Mutational analysis of a minibinder against a nuclear transport factor 2 family protein

The starting design was a helical minibinder of 63 residues that lay with its first and third helices against a nuclear transport factor 2 family protein from Tomitella gaofuii. All structures and effects described here came from computational prediction, and none was measured.

Target sequence: MTSEVIDVLTSAPQDQCHPPNHRQGSDTQEDTMTANAPENTADAIEPGLRRLTEDYIAAWNATDPGVRRMLVDRVWSVDGTYTDPLCDAVGRDAIDTAIAAMQGRLRAQLPGHRFILLEGPDAHHHQLRFRWGFRAGTAEPVIVGSDVAMRDVDGKLTTVLGFLDRVPG

Starting design: MSAEEEDELLGRVARFYVELEPEDPKAAEKRMRAFLRELEASGAEKLAKAIRRALAEFRRRHR

The two are predicted to dock like this:
């Protein structure tokens, strides 16, 4: 089983498995209270940017289909898109379906692992980027990826482009 | 329940999915059970169902 999971993740092409992500922050209340000068640059420029990124990661971790869809709707614009090496989804229905399919694959192959935010978000103008991991407990992430995204005027994601930085093996 | 209350509760549900692996799984389970009771008392059944599912998965991971 473990060797088969590695073989699937590294089979041709190596980028076939993929995508993004999970939580990092402890409590949003304290982050808000410390915001006056040494605030994370992204939050100082774009209020709520960390919450948006965490909600995005929560969508990838949510195992309940109803809540996953609510998070997709909260995070993506109606016409939003998601593209990585393994899928290319347009619109909330397709994005929700793509996330659910990947969750099923990953839960079967790497049980007990979750997406986490490793770096960012880092943002300017209408775009942001962040790095995520997929790990069990506090172990080193077995998958690491980077996402770049664009936002509309309401702060919802219109485009997400995912890349894999590290895969097992 | 108002749309604003549901949105606030959804944000709190999202935090459970984003939260780092807890250093004390028993304390984390206790917090999840307390939040579940709060959701049930508020009539937020869709979110309560999600937390019940998350709690079951959490317990499997940490037994």
């Amino acid at each position: 089983m473990t060797s088969e999971v590695i073989d699937v993740l590294t089979s041709a092409p190596q980028d076939q498995c993929h995508p993004p992500n999970h939580r990092q922050g402890s409590d949003t209340q304290e982050d808000t209270m410390t915001a006056n000068a040494p605030e994370n640059t992204a939050d100082a420029i774009e209020p709520g940017l960390r919450r948006l990124t965490e909600d995005y990661i929560a969508a990838w971790n949510a195992t309940d289909p109803g809540v996953r869809r609510m998070l997709v709707d909260r995070v993506w614009s109606v016409d939003g898109t998601y593209t990585d090496p393994l899928c290319d989804a347009v619109g909330r229905d397709a994005i929700d379906t793509a996330i659910a399919a990947m969750q099923g694959r990953l839960r079967a192959q790497l049980p007990g692992h979750r997406f986490i935010l490793l770096e960012g978000p880092d943002a300017h103008h209408h775009q942001l980027r962040f790095r995520w991991g997929f790990r069990a407990g506090t172990a080193e992430p077995v998958i690491v990826g980077s996402d770049v995204a664009m936002r509309d005027v309401d702060g919802k994601l219109t485009t997400v482009l995912g890349f894999l930085d590290r895969v097992p093996g | 329940m108002s749309a604003e209350e549901e949105d606030e509760l959804l944000g709190r549900v999202a935090r459970f999915y984003v939260e780092l692996e807890p250093e004390d799984p028993k304390a984390a389970e206790k917090r999840m059970r307390a939040f579940l009771r709060e959701l049930e008392a508020s009539g937020a059944e869709k979110l309560a169902k999600a937390i019940r599912r998350a709690l079951a998965e959490f317990r499997r991971r940490h037994r």

On the binder's first helix, Glu6 rested against target Met70, Asp7 formed a salt bridge with Arg74, and Leu10 covered Met70, Leu71 and Arg74. Further along, binder Tyr17 and Val18 lay on the target stretch from Glu54 to Ala62, and Glu21, in the following loop, paired with target Arg114. From the third helix, Leu47, Ala50 and Arg53 met the target surface around Asp64, Val67 and Met70. Each variant was made from, and compared with, the best design so far, termed the reference.

Mutation of binder valine 18 to alanine decreased predicted affinity. The branched valine had contacted Glu54, Ile57 and Ala58 on a target helix, whereas alanine reached only Glu54, suggesting a loss of useful nonpolar packing.

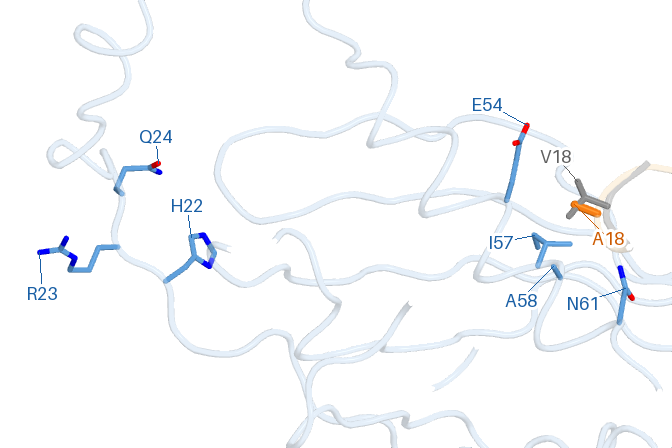
Valine 18 to alanine near target Glu54, Ile57 and Ala58, with the old side chain in gray, the new one in orange and target residues in blue. Here and below, any dashes link polar atoms that lie close in one sampled model; the description keeps to bonds found in a majority of the models.

Valine 18 to alanine combined with arginine 61 to lysine ranked far worse. Ala18 lost the valine's packing and only grazed target Arg114, while binder Glu6 left Met70. In the third helix, Lys61 skimmed target Gly112 where arginine had sat near the like-charged Arg114, but any relief of repulsion apparently failed to offset the losses.

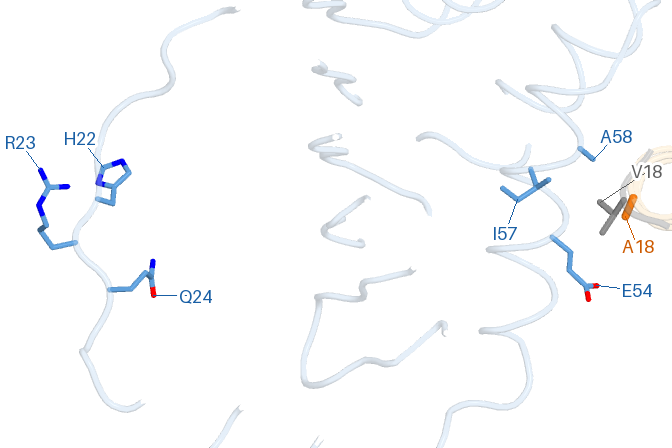
Valine 18 to alanine in the double variant, with target Glu54, Ile57 and Ala58.

Changing glutamate 21 to glutamine and proline 22 to valine was predicted to weaken binding greatly, and the binder could not be placed reliably. Glutamine lacks the charge that had paired with target Arg114, and proline, though without a steady contact, may have stiffened the loop. The two effects were not separated.

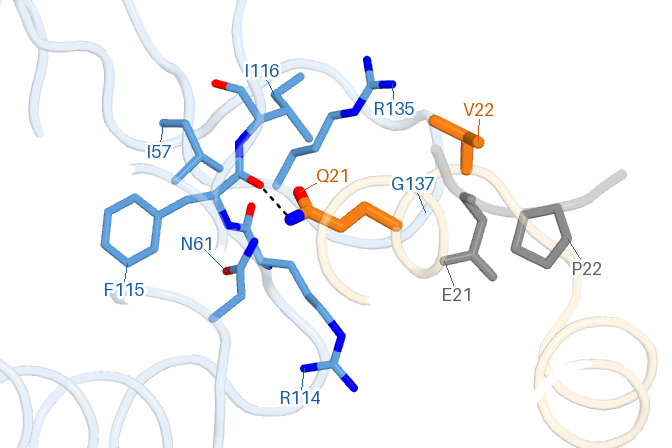
Glutamate 21 to glutamine and proline 22 to valine, with target Arg114, Arg135 and Gly137.

The glycine 11 to leucine variant underperformed severely in silico, and its position on the target was uncertain. Gly11, on the first helix, had only brushed target Arg74, so there may have been little room for a bulky side chain.

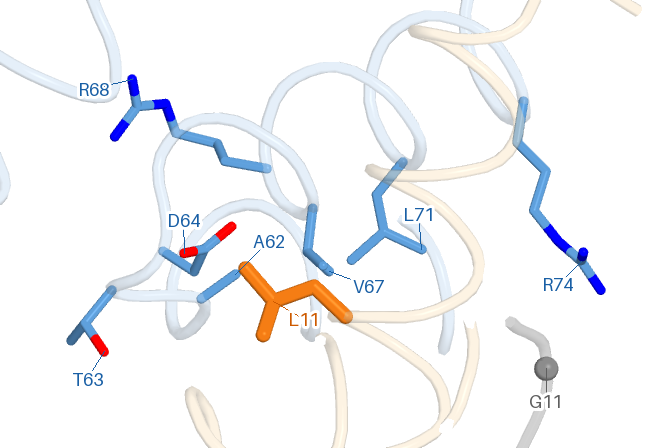
Glycine 11 to leucine, laid onto the reference pose, with target Val67, Leu71 and Arg74.

Predicted affinity also fell sharply on mutating leucine 20 to phenylalanine, and no dependable pose emerged. This loop leucine had made only marginal contact with target Arg135, which did not explain so large an effect.

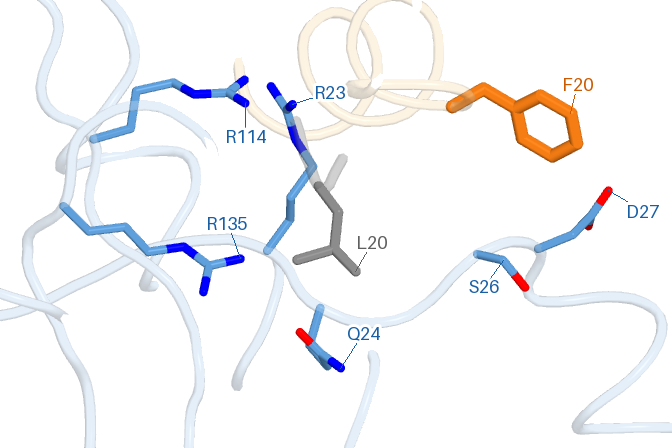
Leucine 20 to phenylalanine, laid onto the reference pose, with target Arg114 and Arg135.

Mutation of arginine 53 to glutamate increased predicted affinity, and this variant became the reference. Arg53, on the third helix, had formed a salt bridge with Asp64 in a target loop. Glutamate put a like charge there, ordinarily a penalty, but binder Lys49 now bridged to Asp64. The new pairing may have more than repaid the cost.

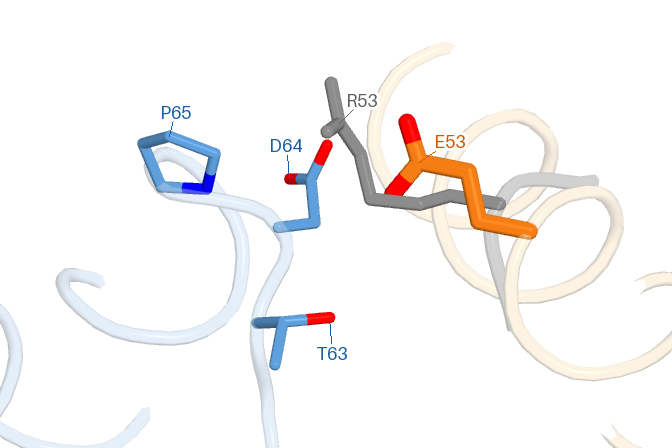
Arginine 53 to glutamate, with target Thr63, Asp64 and Pro65.

With Glu53 carried forward, leucine 10 to alanine plus glycine 11 to arginine ranked far worse and left the binding mode unresolved. Alanine was probably too short to cover target Met70, Leu71 and Arg74, and the new arginine may have crowded or repelled Arg74. Either mutation could have been responsible.

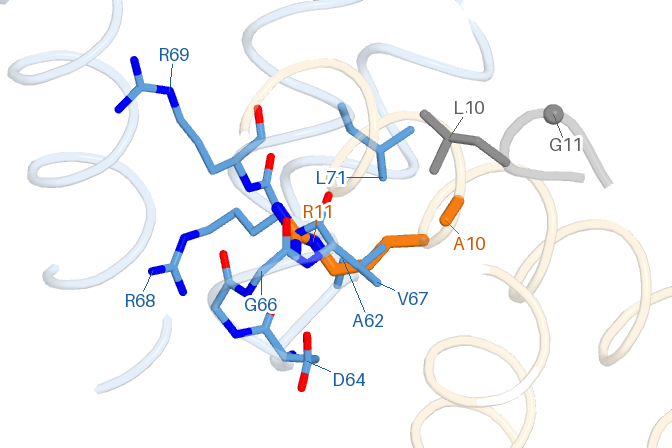
Leucine 10 to alanine and glycine 11 to arginine, laid onto the reference pose, with target Val67, Arg68 and Leu71.

A variant carrying leucine 10 to methionine and glutamate 53 to histidine was predicted to bind much more weakly. Met10 kept the leucine's partners, whereas His53 made no stable contact and the bridge from binder Lys49 to target Asp64 disappeared. This pointed toward position 53, although a poorer fit of the flexible methionine was not excluded.

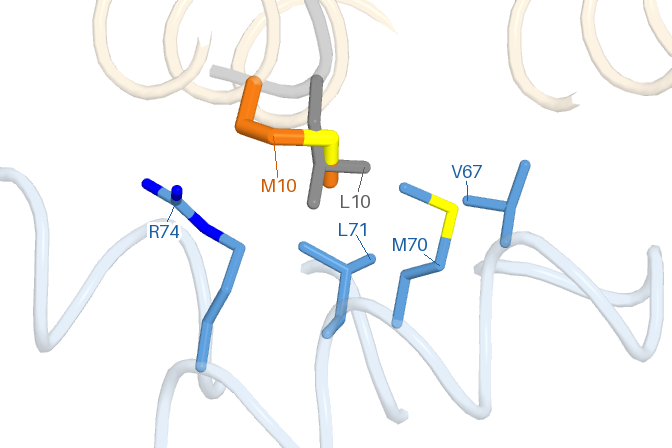
Leucine 10 to methionine, with target Met70, Leu71 and Arg74.

Valine 18 to alanine, now in the Glu53 background, greatly decreased predicted affinity. The binder no longer had a well-defined placement, consistent with the valine anchoring the first helix on target Ile57 and Ala58.

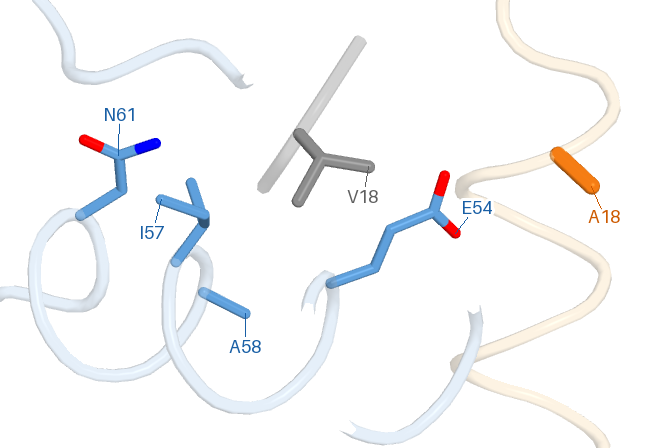
Valine 18 to alanine, laid onto the reference pose, with target Glu54, Ile57 and Ala58.

Shortening glutamate 53 to aspartate left the ranking essentially unchanged, and Glu53 was retained. Both acids sat near target Asp64, so side-chain length seemed to matter little when the charge was kept.

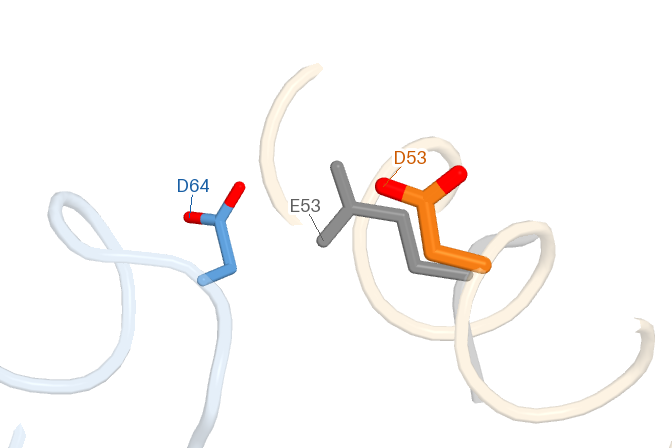
Glutamate 53 to aspartate, with target Asp64.

Mutation of tyrosine 17 to histidine was predicted to weaken binding substantially. Histidine kept the contacts with target Ala58 and Ala62 and the backbone hydrogen bond to Asn61, and added one to Arg114, but no longer packed against Asn61. The larger tyrosine ring probably filled this site in a way that extra hydrogen bonding could not replace.

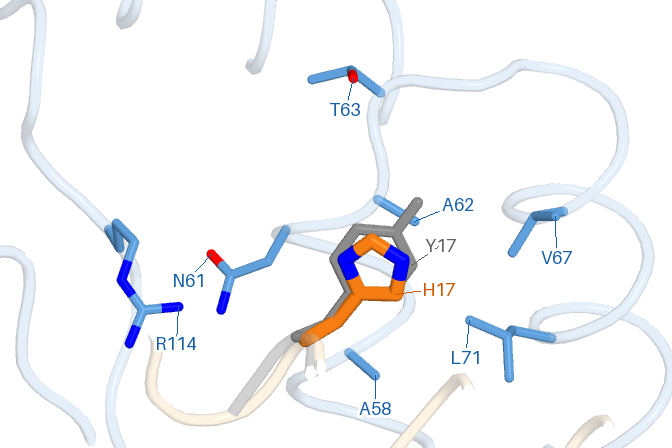
Tyrosine 17 to histidine, with target Ala58, Asn61, Ala62 and Arg114.

The glutamate 6 to leucine variant ranked far worse and could not be positioned with confidence. Glu6 had lain against target Met70, a plausible partner for leucine, so that contact did not account for the result.

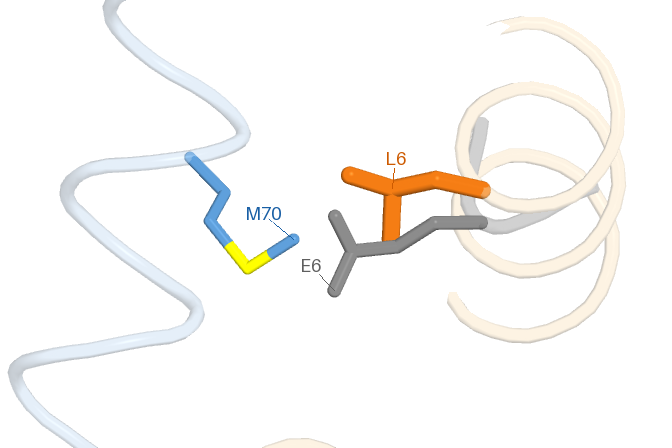
Glutamate 6 to leucine, laid onto the reference pose, with target Met70.

Predicted affinity dropped steeply on changing alanine 50 to isoleucine, again without a reliable pose. The alanine methyl group had fitted against target Asp64 and Val67, and a branched, wholly nonpolar replacement may have been awkward beside the charged aspartate.

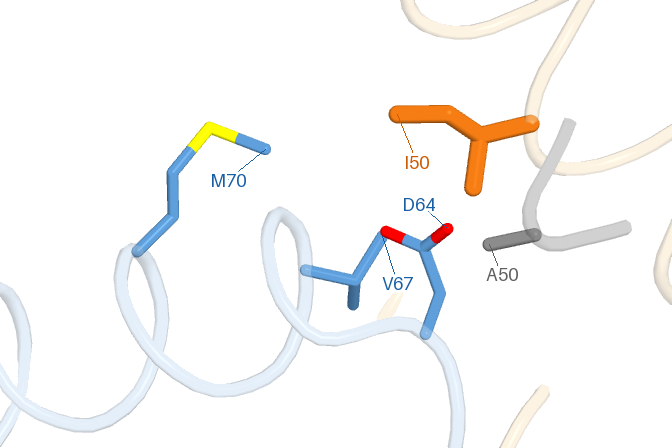
Alanine 50 to isoleucine, with target Asp64, Val67 and Met70.

Tyrosine 17 to isoleucine underperformed by a wide margin in silico. The binder adopted a different pose, in which Ile17 met target Met1, Val5, Leu9 and Val67 instead of Ala58, Asn61 and Ala62. Hydrophobicity alone thus appeared insufficient to hold the tyrosine's site.

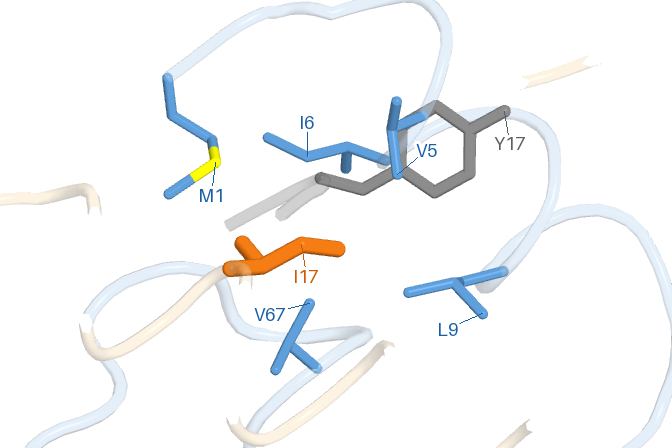
Tyrosine 17 to isoleucine, with the old binder laid onto the new pose beside target Met1, Val5, Leu9 and Val67.

Together, leucine 20 to proline and alanine 50 to serine made little difference to predicted affinity, and neither was kept. The small serine preserved packing with target Asp64 and Val67. Pro20 gave up the contact that leucine made with target Ile116 in this reference, while binder Tyr17 and Glu19 gained backbone hydrogen bonds to Arg114, so gains and losses may have cancelled.

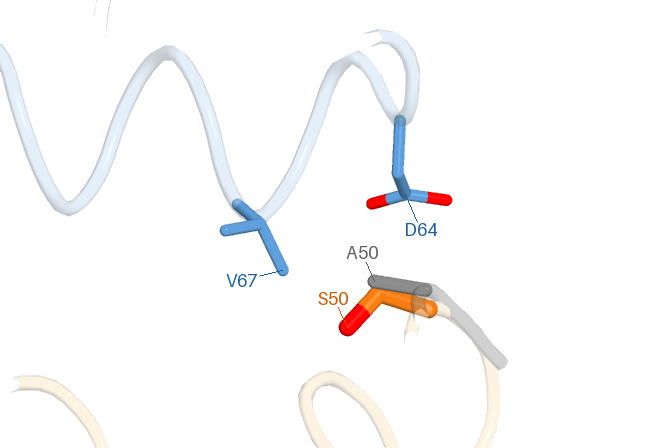
Alanine 50 to serine, with target Asp64 and Val67.

Glycine 11 to tyrosine with alanine 14 to aspartate was predicted to bind far more weakly, in no clear orientation. Both original residues had approached the target only lightly. Tyrosine may have crowded target Arg74, while aspartate would have brought a negative charge toward Asp55 and the nonpolar Ala58 and Leu71.

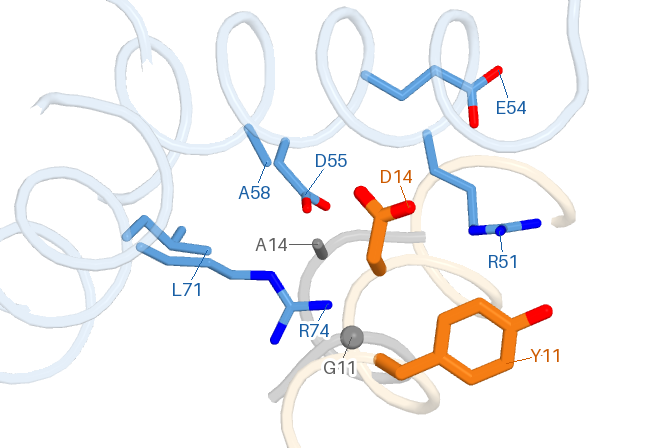
Glycine 11 to tyrosine and alanine 14 to aspartate, laid onto the reference pose, with target Asp55, Ala58, Leu71 and Arg74.

Alanine 50 to histidine with alanine 56 to glutamate outperformed the reference in silico and replaced it. His50 hydrogen-bonded to target Asp64 and lay against Asp64, Gly66 and Val67, whereas position 56 had no steady contact before or after. The pose shifted, bringing binder Val13 and Tyr17 onto Val67 and giving Val18 a backbone hydrogen bond to Arg114. Binder Glu6 left Met70, Lys49 left Asp64, and Arg61 was no longer near Arg114. Histidine, which unlike isoleucine offers a polar partner to the aspartate, was the likelier cause, but it was not tested alone.

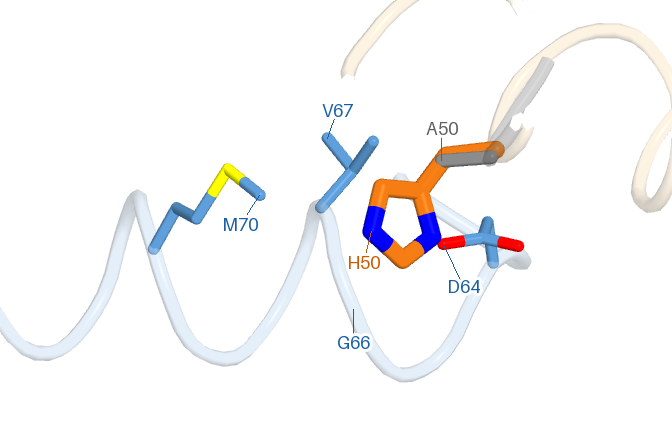
Alanine 50 to histidine, with the old binder laid onto the new pose beside target Asp64, Gly66 and Val67.

Mutating glutamate 19 to aspartate and histidine 50 back to alanine decreased predicted affinity. Asp19 lost a faint contact with target Arg114, and Ala50 lost the hydrogen bond to Asp64 and the packing against Gly66. Binder Val13 and Ala14 also withdrew from target Val67 and Asp55. Because Glu56 remained, this supported a role for His50, although Asp19 may have contributed.

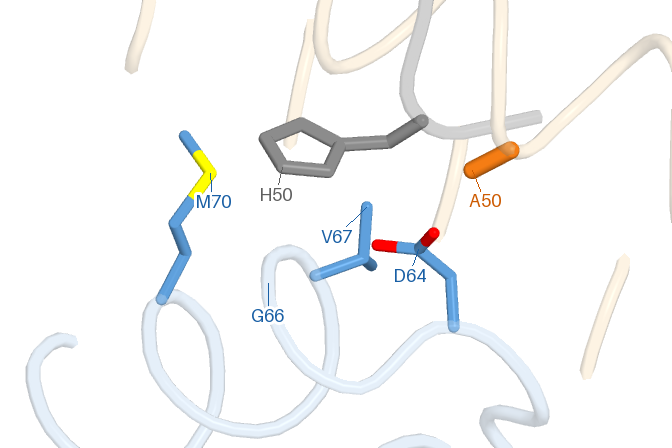
Histidine 50 to alanine, with target Asp64, Gly66 and Val67.

The best design overall carried alanine 50 to histidine, arginine 53 to glutamate and alanine 56 to glutamate. It ranked far better than the starting design, and its interface was predicted with confidence.

Final design: MSAEEEDELLGRVARFYVELEPEDPKAAEKRMRAFLRELEASGAEKLAKHIREALEEFRRRHR

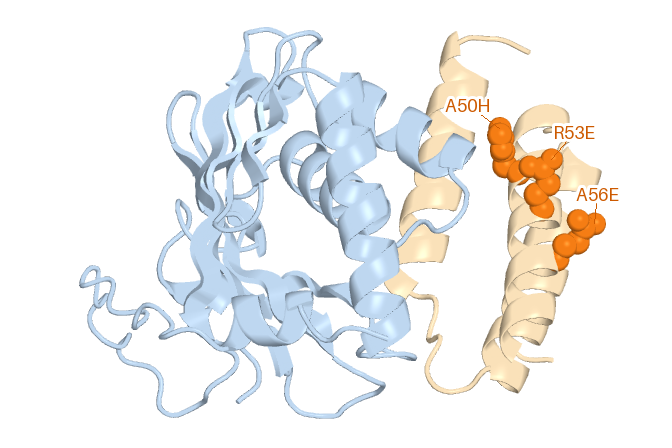
The final complex, with the target in pale blue, the binder in pale orange and side chains that differ from the start as orange spheres.

The predictions favored a first helix with close nonpolar packing: leucine at 10 over target Met70 and Leu71, a large aromatic tyrosine at 17 on Ala58, Asn61 and Ala62, and a branched valine at 18 on Ile57 and Ala58. Acidic binder residues flanked this core, with Asp7 paired to target Arg51 and Arg74 and Glu21 to Arg114, although neither was mutated alone. Near target Asp64, the preferred design had a hydrogen-bonding histidine at binder position 50, and either acid suited position 53 despite the like charge. The predictions argued against shrinking Val18, replacing Tyr17 with histidine or isoleucine, adding bulk at Gly11, and placing leucine at 6, phenylalanine at 20 or isoleucine at 50. Changes at Leu10, Ala14, Glu21 and Pro22 were also disfavored, but only on the evidence of paired mutations.